# Tuning a minibinder against a thioredoxin

The starting design is a helical minibinder of 88 residues, set against a thioredoxin from Syntrophothermus.

Target sequence: MSAIIDVGTSEFVEEVLTSQLPVLVVFRAPWCGFCQLMNRVLEAIARDYDGRLKVVRVNADENRNLAAWYEVYAVPETILFVDGHEQQRITGYRERDELARMINRVIFHA

Starting binder: GEEDEKRAREIFKMLENAREGNKLTVEEFIALGKEYLEIVDDEDKDFMPAMVYAKLKQYYGDEDNEEKEEFLAELSKNPQVKRVIASQ

Backbone model:
């Protein structure tokens, strides 16, 4: 059971775009209080979807070019990728059940 | 420049969505990919070849096309592309 992976620009293609699993990417920053609150939500998601979903965090301050390319203008920003393609995006803090509903709609067509 | 940055963002979106809506042929994808790589900043020059490689393989991997194979071979010289290949 792998924990959440911290990924930068140099790892993004191999960890997200070419992943065989769906990837939940969360852009965050150290100054962002809601990003800190969201860590526990992401830990629960990683446990709940172990083996079916990869959970990745990107520090938007340290990876400004990547954030710009994906038009991330606020943190936290959550993007679900499937087969290297953005499927859904949510701006702002979300509770576990809301993220799970989004993930299920995309992965299980629910 | 500012115009190059705007054009690079336009191309990025076109390459990312190449198989959505107005689908690009493999030749159109390659032409845009080459233009994109000429105009991106030095700090993006490792990430962008890897992205172009990954999308070209994903979207057109099953097409028999000599220009595609030549472009993939050229992209494969890039260190980040080598990491992508090794990770698969």
């Amino acid at each position: 059971m792998s924990a959440i992976i911290d990924v930068g620009t140099s790892e993004f293609v191999e960890e997200v775009l070419t992943s065989q699993l769906p990837v939940l990417v969360v852009f965050r920053a150290p100054w962002c209080g809601f990003c800190q609150l969201m860590n526990r939500v992401l830990e629960a998601i990683a446990r709940d979807y172990d083996g079916r979903l990869k959970v990745v965090r990107v520090n938007a301050d340290e990876n400004r070019n990547l954030a710009a390319w994906y038009e991330v203008y606020a943190v936290p920003e959550t993007i679900l990728f499937v087969d290297g393609h953005e499927q859904q995006r949510i701006t702002g803090y979300r509770e576990r059940d809301e993220l799970a509903r989004m993930i299920n709609r995309v992965i299980f067509h629910a | 420049g500012e115009e190059d940055e705007k054009r690079a963002r336009e191309i990025f979106k076109m390459l990312e969505n190449a198989r959505e809506g107005n689908k690009l042929t493999v030749e159109e994808f390659i032409a845009l990919g080459k233009e994109y790589l000429e105009i991106v900043d030095d700090e993006d020059k490792d990430f962008m070849p890897a992205m172009v490689y990954a999308k070209l393989k994903q979207y057109y991997g099953d097409e028999d096309n000599e220009e595609k194979e030549e472009f993939l071979a050229e992209l494969s010289k890039n260190p980040q592309v080598k990491r992508v290949i090794a990770s698969q």

The binder's first helix lays Ala8, Arg9 and Phe12 against the target's Trp69, while Lys13 pairs with target Glu71. Its third helix sets Phe47 among target Thr9, Phe12, Val13 and Leu66, then reaches the target's Asp83 to His85 stretch through Lys55, Gln58 and Tyr59. Its fifth helix rests on target Ser10, Val13 and Glu14.

All structures and binding outcomes here are computed predictions, with no experimental measurement behind them. Each variant is made from, and compared with, the best design so far, called the template. Residues belong to the binder unless marked as the target's.

## 1. Position 9

Lysine in place of Arg9 leaves predicted binding about the same, so the template is kept. Both side chains lie against target Trp69. Each offers a long hydrocarbon stem with a positive tip, a combination that suits the face of an indole ring.

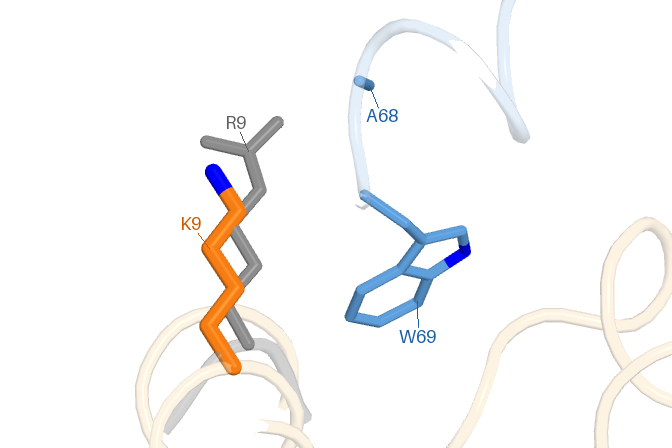
Lysine in place of Arg9 near target Ala68 and Trp69, with the old side chain gray, the new one orange and target residues blue. In every panel, a dashed line is a polar contact in that particular model; only those that persist from model to model count as bonds in the text.

## 2. Positions 9 and 17

Leucine in place of Arg9, with serine in place of Asn17, is predicted to bind far worse. The model cannot place this variant reliably. In the template, Arg9 touches target Trp69 and Asn17 only grazes target His85. Unlike lysine, leucine gives up both reach and charge, which may matter, though the serine could share the blame.

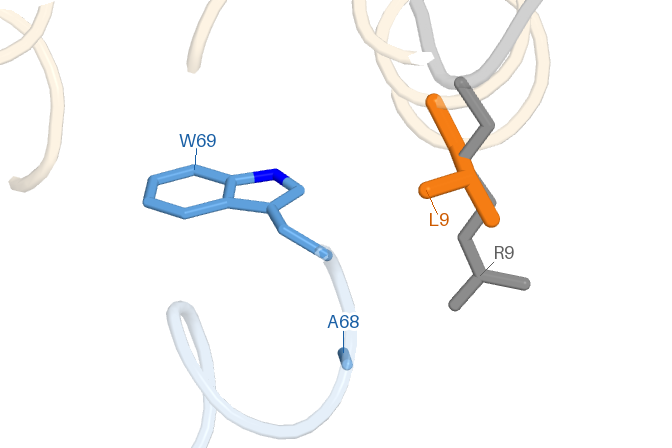
Leucine in place of Arg9, with target Ala68 and Trp69.

## 3. Positions 13, 43 and 50

This variant has arginine in place of Lys13, glycine in place of Glu43 and asparagine in place of Ala50, and the calculation strongly disfavors it. No dependable complex emerges. Arginine could in principle preserve the salt bridge to target Glu71. Likelier suspects are glycine, which tends to loosen a helix, and asparagine, which brings a polar amide to where Ala50 meets the nonpolar target Val13.

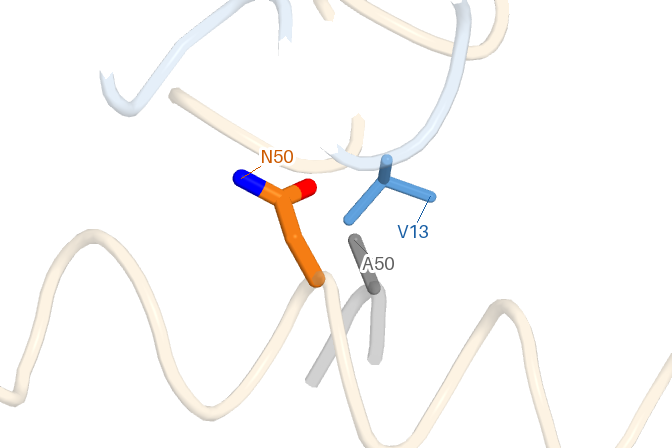
Asparagine in place of Ala50, with target Val13.

## 4. Positions 16 and 50

Aspartate in place of Glu16 and leucine in place of Ala50 bring a large predicted loss, again without a trustworthy structure. Glu16 makes a backbone hydrogen bond with target His85, which the shorter aspartate may not maintain. Leucine suits target Val13 chemically but may be too bulky. Both replacements of Ala50 hint at a tight space, although neither is tested alone.

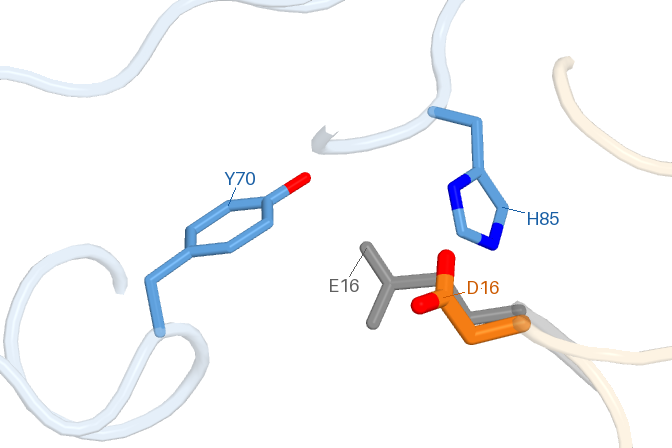
Aspartate in place of Glu16, with target Tyr70 and His85.

## 5. Positions 8, 43 and 55

With arginine in place of Ala8, isoleucine in place of Glu43 and arginine in place of Lys55, the prediction hardly moves, and the template stands. Arg8 has less contact with target Trp69 than alanine does, while Ile43 settles against target Asn65. Arg55 retains the hydrogen bond to the backbone of target Gly84 and also leans on that residue, and Phe47 reaches target Trp69. Small gains and losses may cancel.

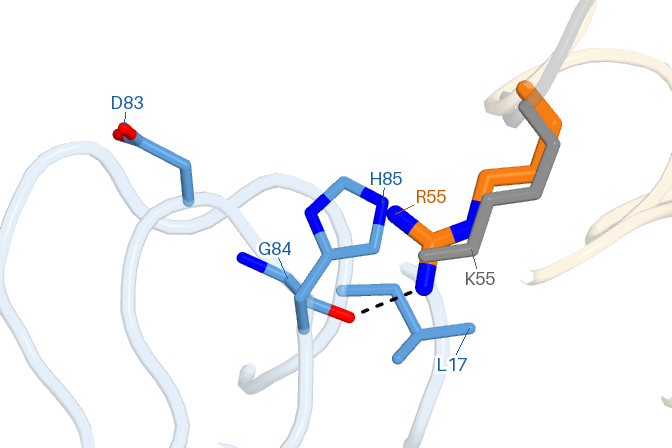
Arginine in place of Lys55, with target Leu17, Asp83, Gly84 and His85.

## 6. Positions 12 and 55

Leucine in place of Phe12, together with leucine in place of Lys55, is heavily disfavored by the calculation. The binding arrangement becomes uncertain. The mutations remove an aromatic ring from target Trp69 and Tyr70, and a hydrogen bond donor from target Gly84. Leucine can supply neither feature, so either change could be responsible.

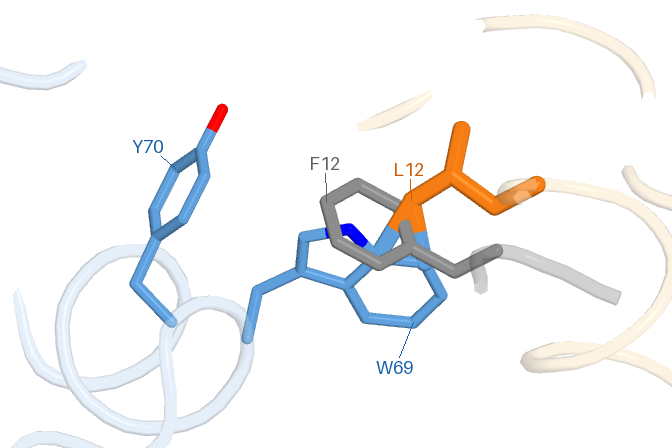
Leucine in place of Phe12, with target Trp69 and Tyr70.

## 7. Positions 12, 48 and 54

A variant with valine in place of Phe12, alanine in place of Met48 and glycine in place of Ala54 is predicted to bind worse. All three side chains shrink, and the binder shifts on the target. Val12 still touches target Trp69 but no longer Tyr70, while positions 9, 44 and 48 lose their packing against that tryptophan. Glu16 forms new hydrogen bonds to both target aromatics, apparently too little compensation for the lost nonpolar surface.

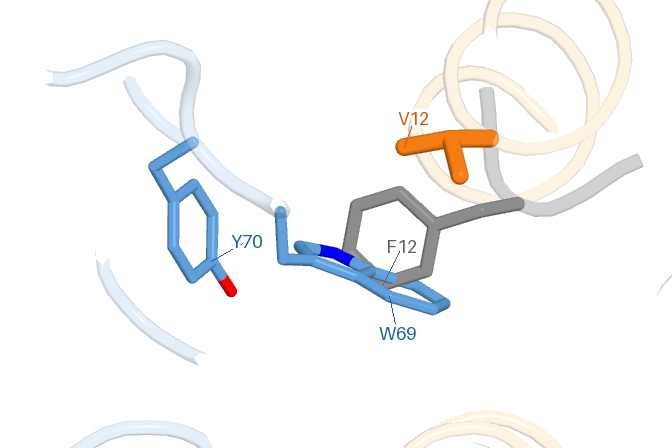
Valine in place of Phe12, with target Trp69 and Tyr70.

## 8. Positions 20, 48 and 55

Lysine in place of Glu20, alanine in place of Met48 and arginine in place of Lys55 give a predicted gain, and this variant becomes the template. Position 20 gives up a faint contact with target His85, and Arg55 keeps the bond to the backbone of target Gly84. Ala48 no longer reaches target Trp69, but Phe47 now does, at the expense of its contact with target Phe12.

The contacts do not single out a cause. Arg55 also appears in variant 5 and Ala48 in variant 7, neither of which is favored, so the credit stays with the combination.

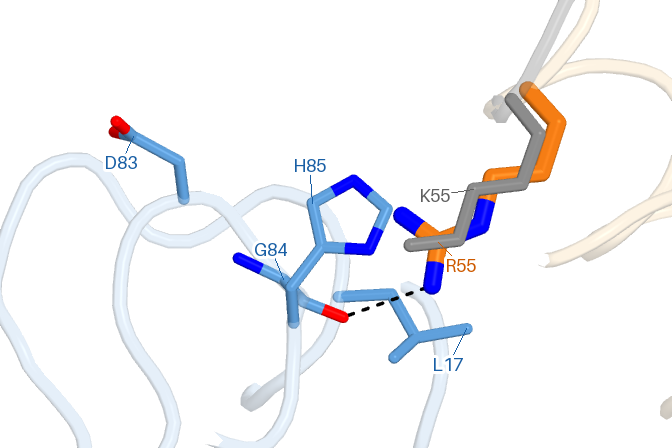
Arginine in place of Lys55, shown among target Leu17, Asp83, Gly84 and His85.

## 9. Position 76

The calculation is indifferent to alanine in place of Ser76, and the mutation is not carried forward. This position in the fourth helix makes no lasting contact with the target in either form. Alanine generally suits a helix better than serine, but any such benefit does not show here.

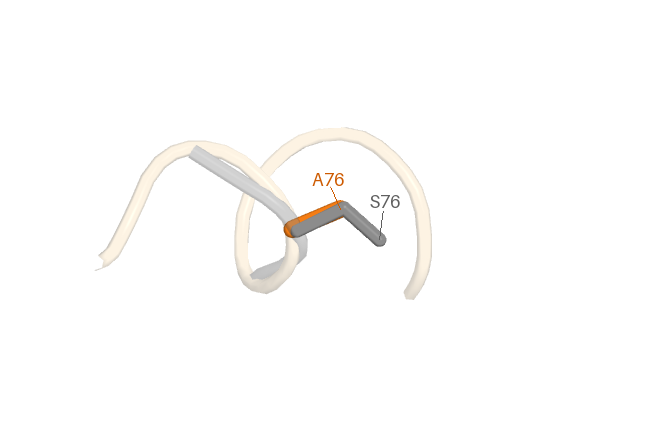
Alanine in place of Ser76, with no target residue near enough to draw.

## 10. Positions 47 and 55

A large predicted loss follows from isoleucine in place of Phe47 and aspartate in place of Arg55. The model finds no convincing placement. Phe47 spans target Thr9, Val13, Leu66 and Trp69, a hollow that a smaller, branched side chain probably cannot fill. Aspartate cannot donate the hydrogen bond to target Gly84, and it brings negative charge near target Asp83. Either could be enough.

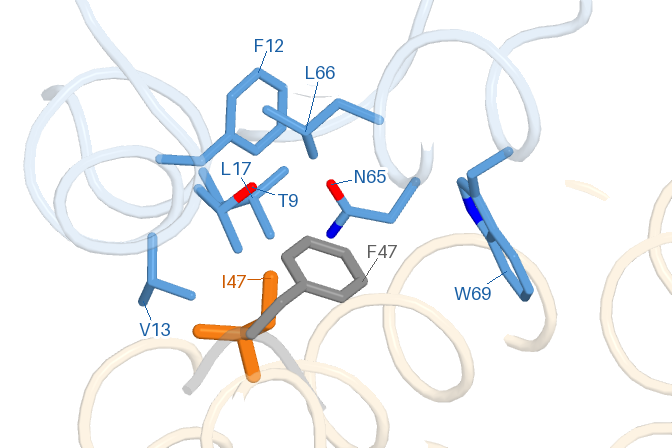
Isoleucine in place of Phe47, with target Thr9, Phe12, Val13, Leu17, Asn65, Leu66 and Trp69.

## 11. Position 26

Leucine in place of Val26 is neither favored nor disfavored, so the template is unchanged. Both residues sit in the second helix, clear of the target. A hydrogen bond that the template makes between Asp44 and target Trp69 disappears, suggesting that this bond contributes little.

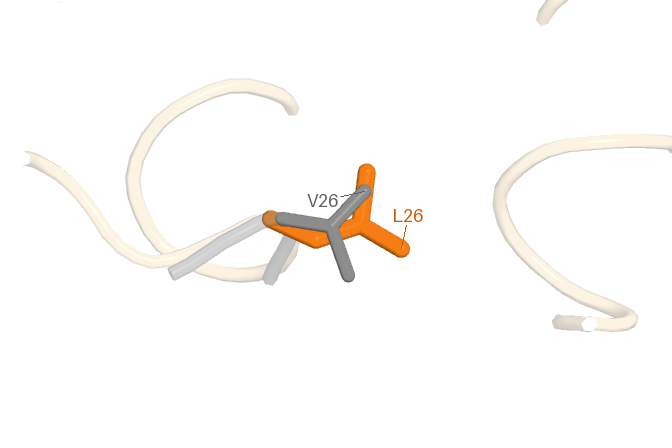
Leucine in place of Val26, with no target residue within drawing range.

## 12. Positions 12 and 88

Tyrosine in place of Phe12, paired with methionine in place of Gln88, is predicted to bind much worse. Tyr12 lies against target Tyr70 and hydrogen bonds to it, but loses target Trp69, as does Ala8. Met88 drops a slight contact with target Thr18. The added hydroxyl may draw the ring away from the tryptophan, a reminder that a new hydrogen bond can cost existing packing, though the methionine's share is unknown.

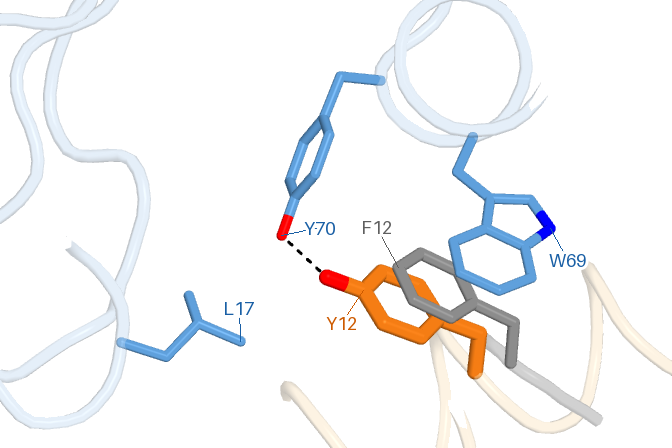
Tyrosine in place of Phe12, with target Leu17, Trp69 and Tyr70.

## 13. Positions 16, 46 and 51

The calculation disfavors the combination of lysine in place of Glu16, tyrosine in place of Asp46 and tryptophan in place of Met51. Trp51 covers target Val13 and Leu17, which methionine only brushes in this template, and hydrogen bonds to target Tyr70. Lys16 also meets that tyrosine.

However, position 46 loses target Ser10, Tyr59 loses its hydrogen bond to target His85, and Gln58 switches from the backbone of target Asp83 to that of Leu17. The large indole may improve its own surroundings while displacing its neighbors.

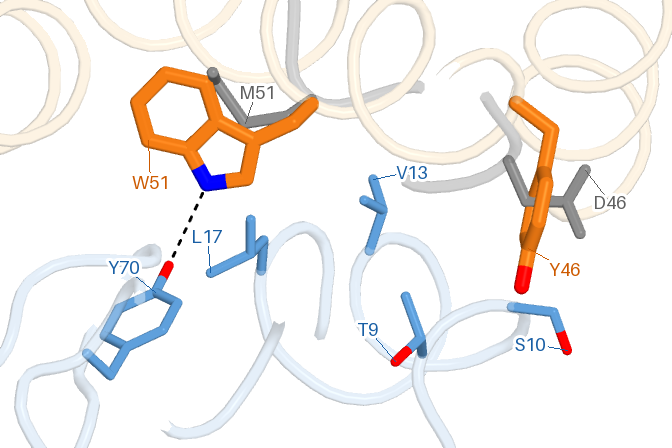
Tryptophan in place of Met51 and tyrosine in place of Asp46, with target Thr9, Ser10, Val13, Leu17 and Tyr70.

## 14. Position 49

Lysine in place of Pro49 is predicted to bind better and is carried into the template. Neither residue has a stable contact with the target. Nearby, Phe47 regains target Phe12, and Asp44 loses its hydrogen bond to target Trp69.

The benefit is probably indirect. Proline lacks the backbone NH that helical hydrogen bonding needs, so replacing it may steady the third helix, which carries much of the interface.

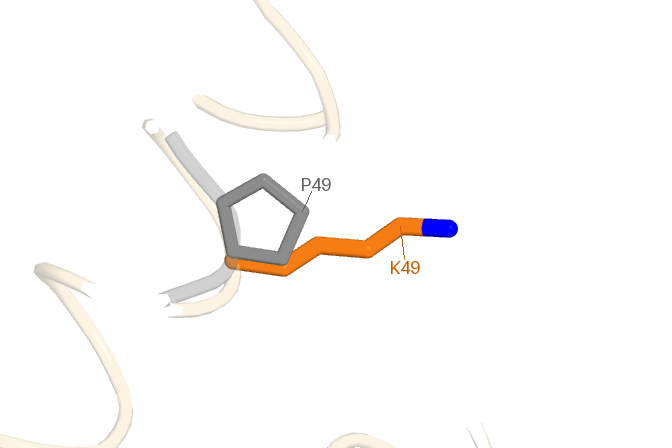
Lysine in place of Pro49, with no target residue close enough to show.

## 15. Positions 12 and 16

Putting leucine in place of Phe12 and valine in place of Glu16 produces a steep predicted loss. The binder moves, leaving Leu12 against target Ala68 and Trp69 and away from Tyr70. Val16 meets target Trp69 and Glu71, and Lys20 takes over the salt bridge to target Glu71 from Lys13. Glu43 and Asp44 lose interactions with target Asn65. Despite new contacts around the tryptophan, the smaller side chains seem unable to hold the original alignment.

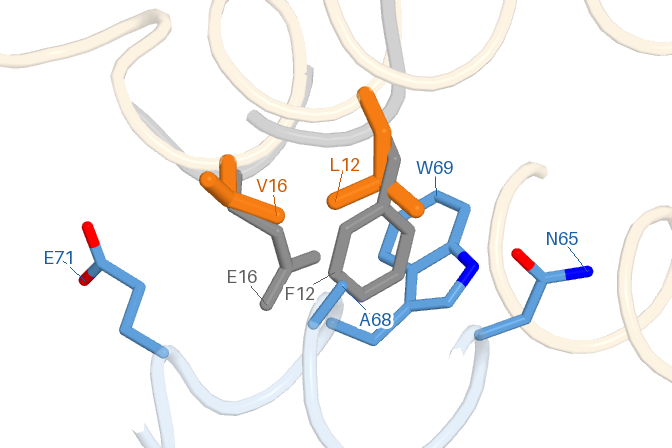
Leucine in place of Phe12 and valine in place of Glu16, with the old binder laid onto the new pose beside target Asn65, Ala68, Trp69 and Glu71.

## 16. Position 59

Predicted binding holds level with leucine in place of Tyr59, and the template keeps its tyrosine. Leucine loses both the hydrogen bond and the packing with target His85. Arg19 and Arg55 close in on that histidine, however, and Met51 meets target Leu17. Neighbors appear able to cover for this contact.

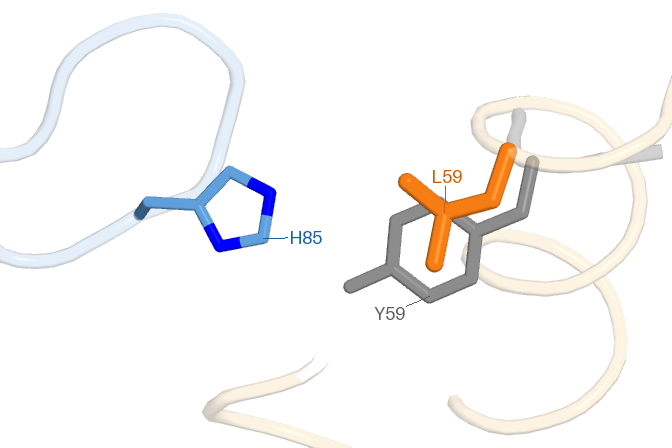
Leucine in place of Tyr59, with target His85.

## 17. Positions 36 and 73

Phenylalanine in place of Tyr36, with lysine in place of Ala73, is favored by the calculation, and both mutations enter the template. In the preceding template Tyr36 only skims target Trp69, whereas Phe36 rests against it. Removing the hydroxyl may let the ring sit closer without burying a polar group. Position 73 stays away from the target, but an indirect contribution from lysine cannot be excluded.

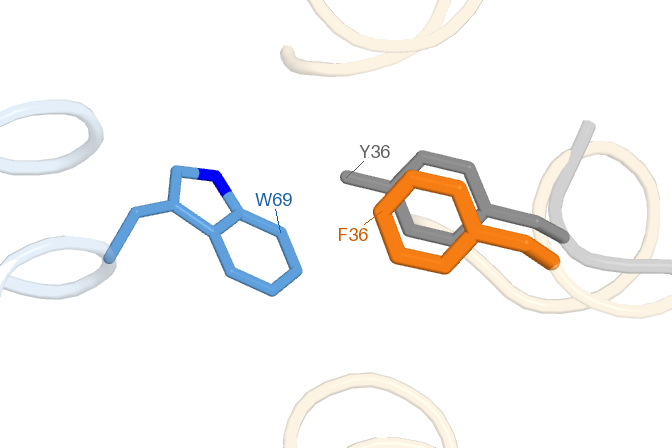
Phenylalanine in place of Tyr36, with target Trp69.

## 18. Positions 55 and 83

With serine in place of Arg55 and phenylalanine in place of Arg83, the binder is predicted to bind far worse. Serine seems too short to reach the backbone of target Gly84, and phenylalanine cannot continue Arg83's salt bridge with target Glu14. Gln58 also lets go of target Asp83, and Ser87 of target Glu14. New contacts from Arg19 and Lys20 to target His85 apparently cannot offset losses in two separate regions.

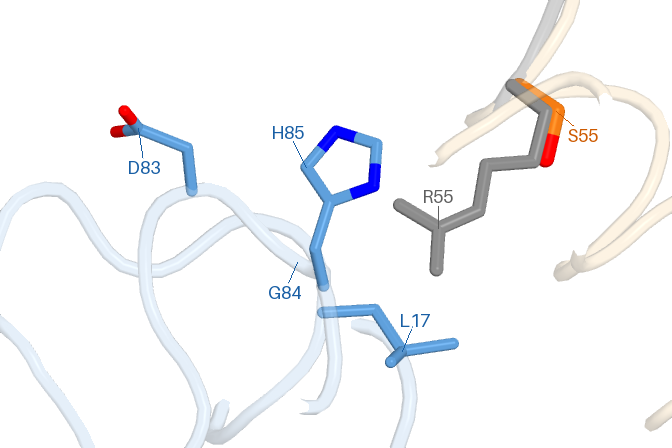
Serine in place of Arg55, with target Leu17, Asp83, Gly84 and His85.

## 19. Position 12

Isoleucine in place of Phe12 gives a predicted loss. Ile12 keeps contact with target Trp69 but not Tyr70, and both Phe36 and Val40 come away from the tryptophan. As a lone mutation, it shows that hydrophobicity is not enough here. The flat phenyl ring probably both bridges the target aromatics and helps seat its neighbors.

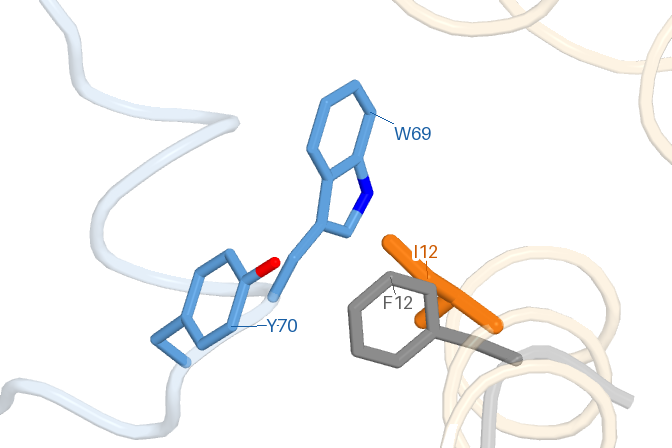
Isoleucine in place of Phe12, with target Trp69 and Tyr70.

## The resulting design

The best design is variant 17, which carries Lys20, Phe36, Ala48, Lys49, Arg55 and Lys73. It is predicted to bind far better than the starting design, and its interface is modelled with confidence.

Final binder: GEEDEKRAREIFKMLENARKGNKLTVEEFIALGKEFLEIVDDEDKDFAKAMVYARLKQYYGDEDNEEKEEFLKELSKNPQVKRVIASQ

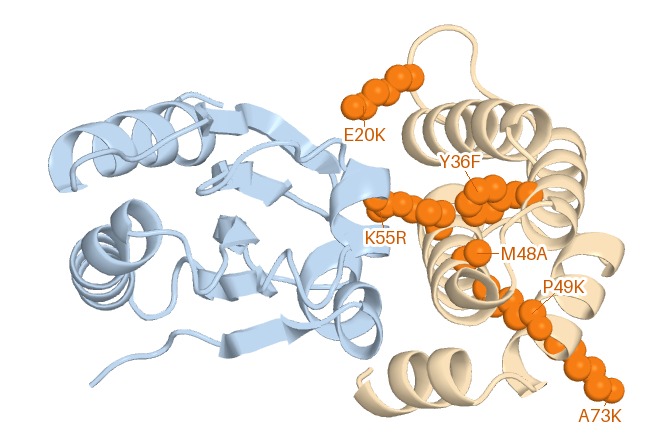
The final complex, with the target pale blue, the binder pale orange and side chains that differ from the start as orange spheres.

## What this target wants

The predictions favor a largely nonpolar enclosure for target Trp69, formed by Ala8, the stem of Arg9, Phe12, Phe36, Val40, Asp44 and Phe47. Phenylalanine at 12 has the strongest support, since every variant with leucine, valine, isoleucine or tyrosine there is disfavored. Lysine can serve at 9. Beside target Val13, the calculations point to a broad ring at 47 and a small residue at 50, though these positions are only changed alongside others.

Around this core, the favored designs keep long, positive side chains: Lys13 for target Glu71, lysine or arginine at 55 for the backbone of target Gly84, and Arg83 for target Glu14. Tyr59 is more replaceable, and the third helix fares better with lysine than proline at 49. The predictions argue against shrinking the central aromatics, putting short or nonpolar residues at 55, or buying a new contact at the cost of those already surrounding the target's tryptophan.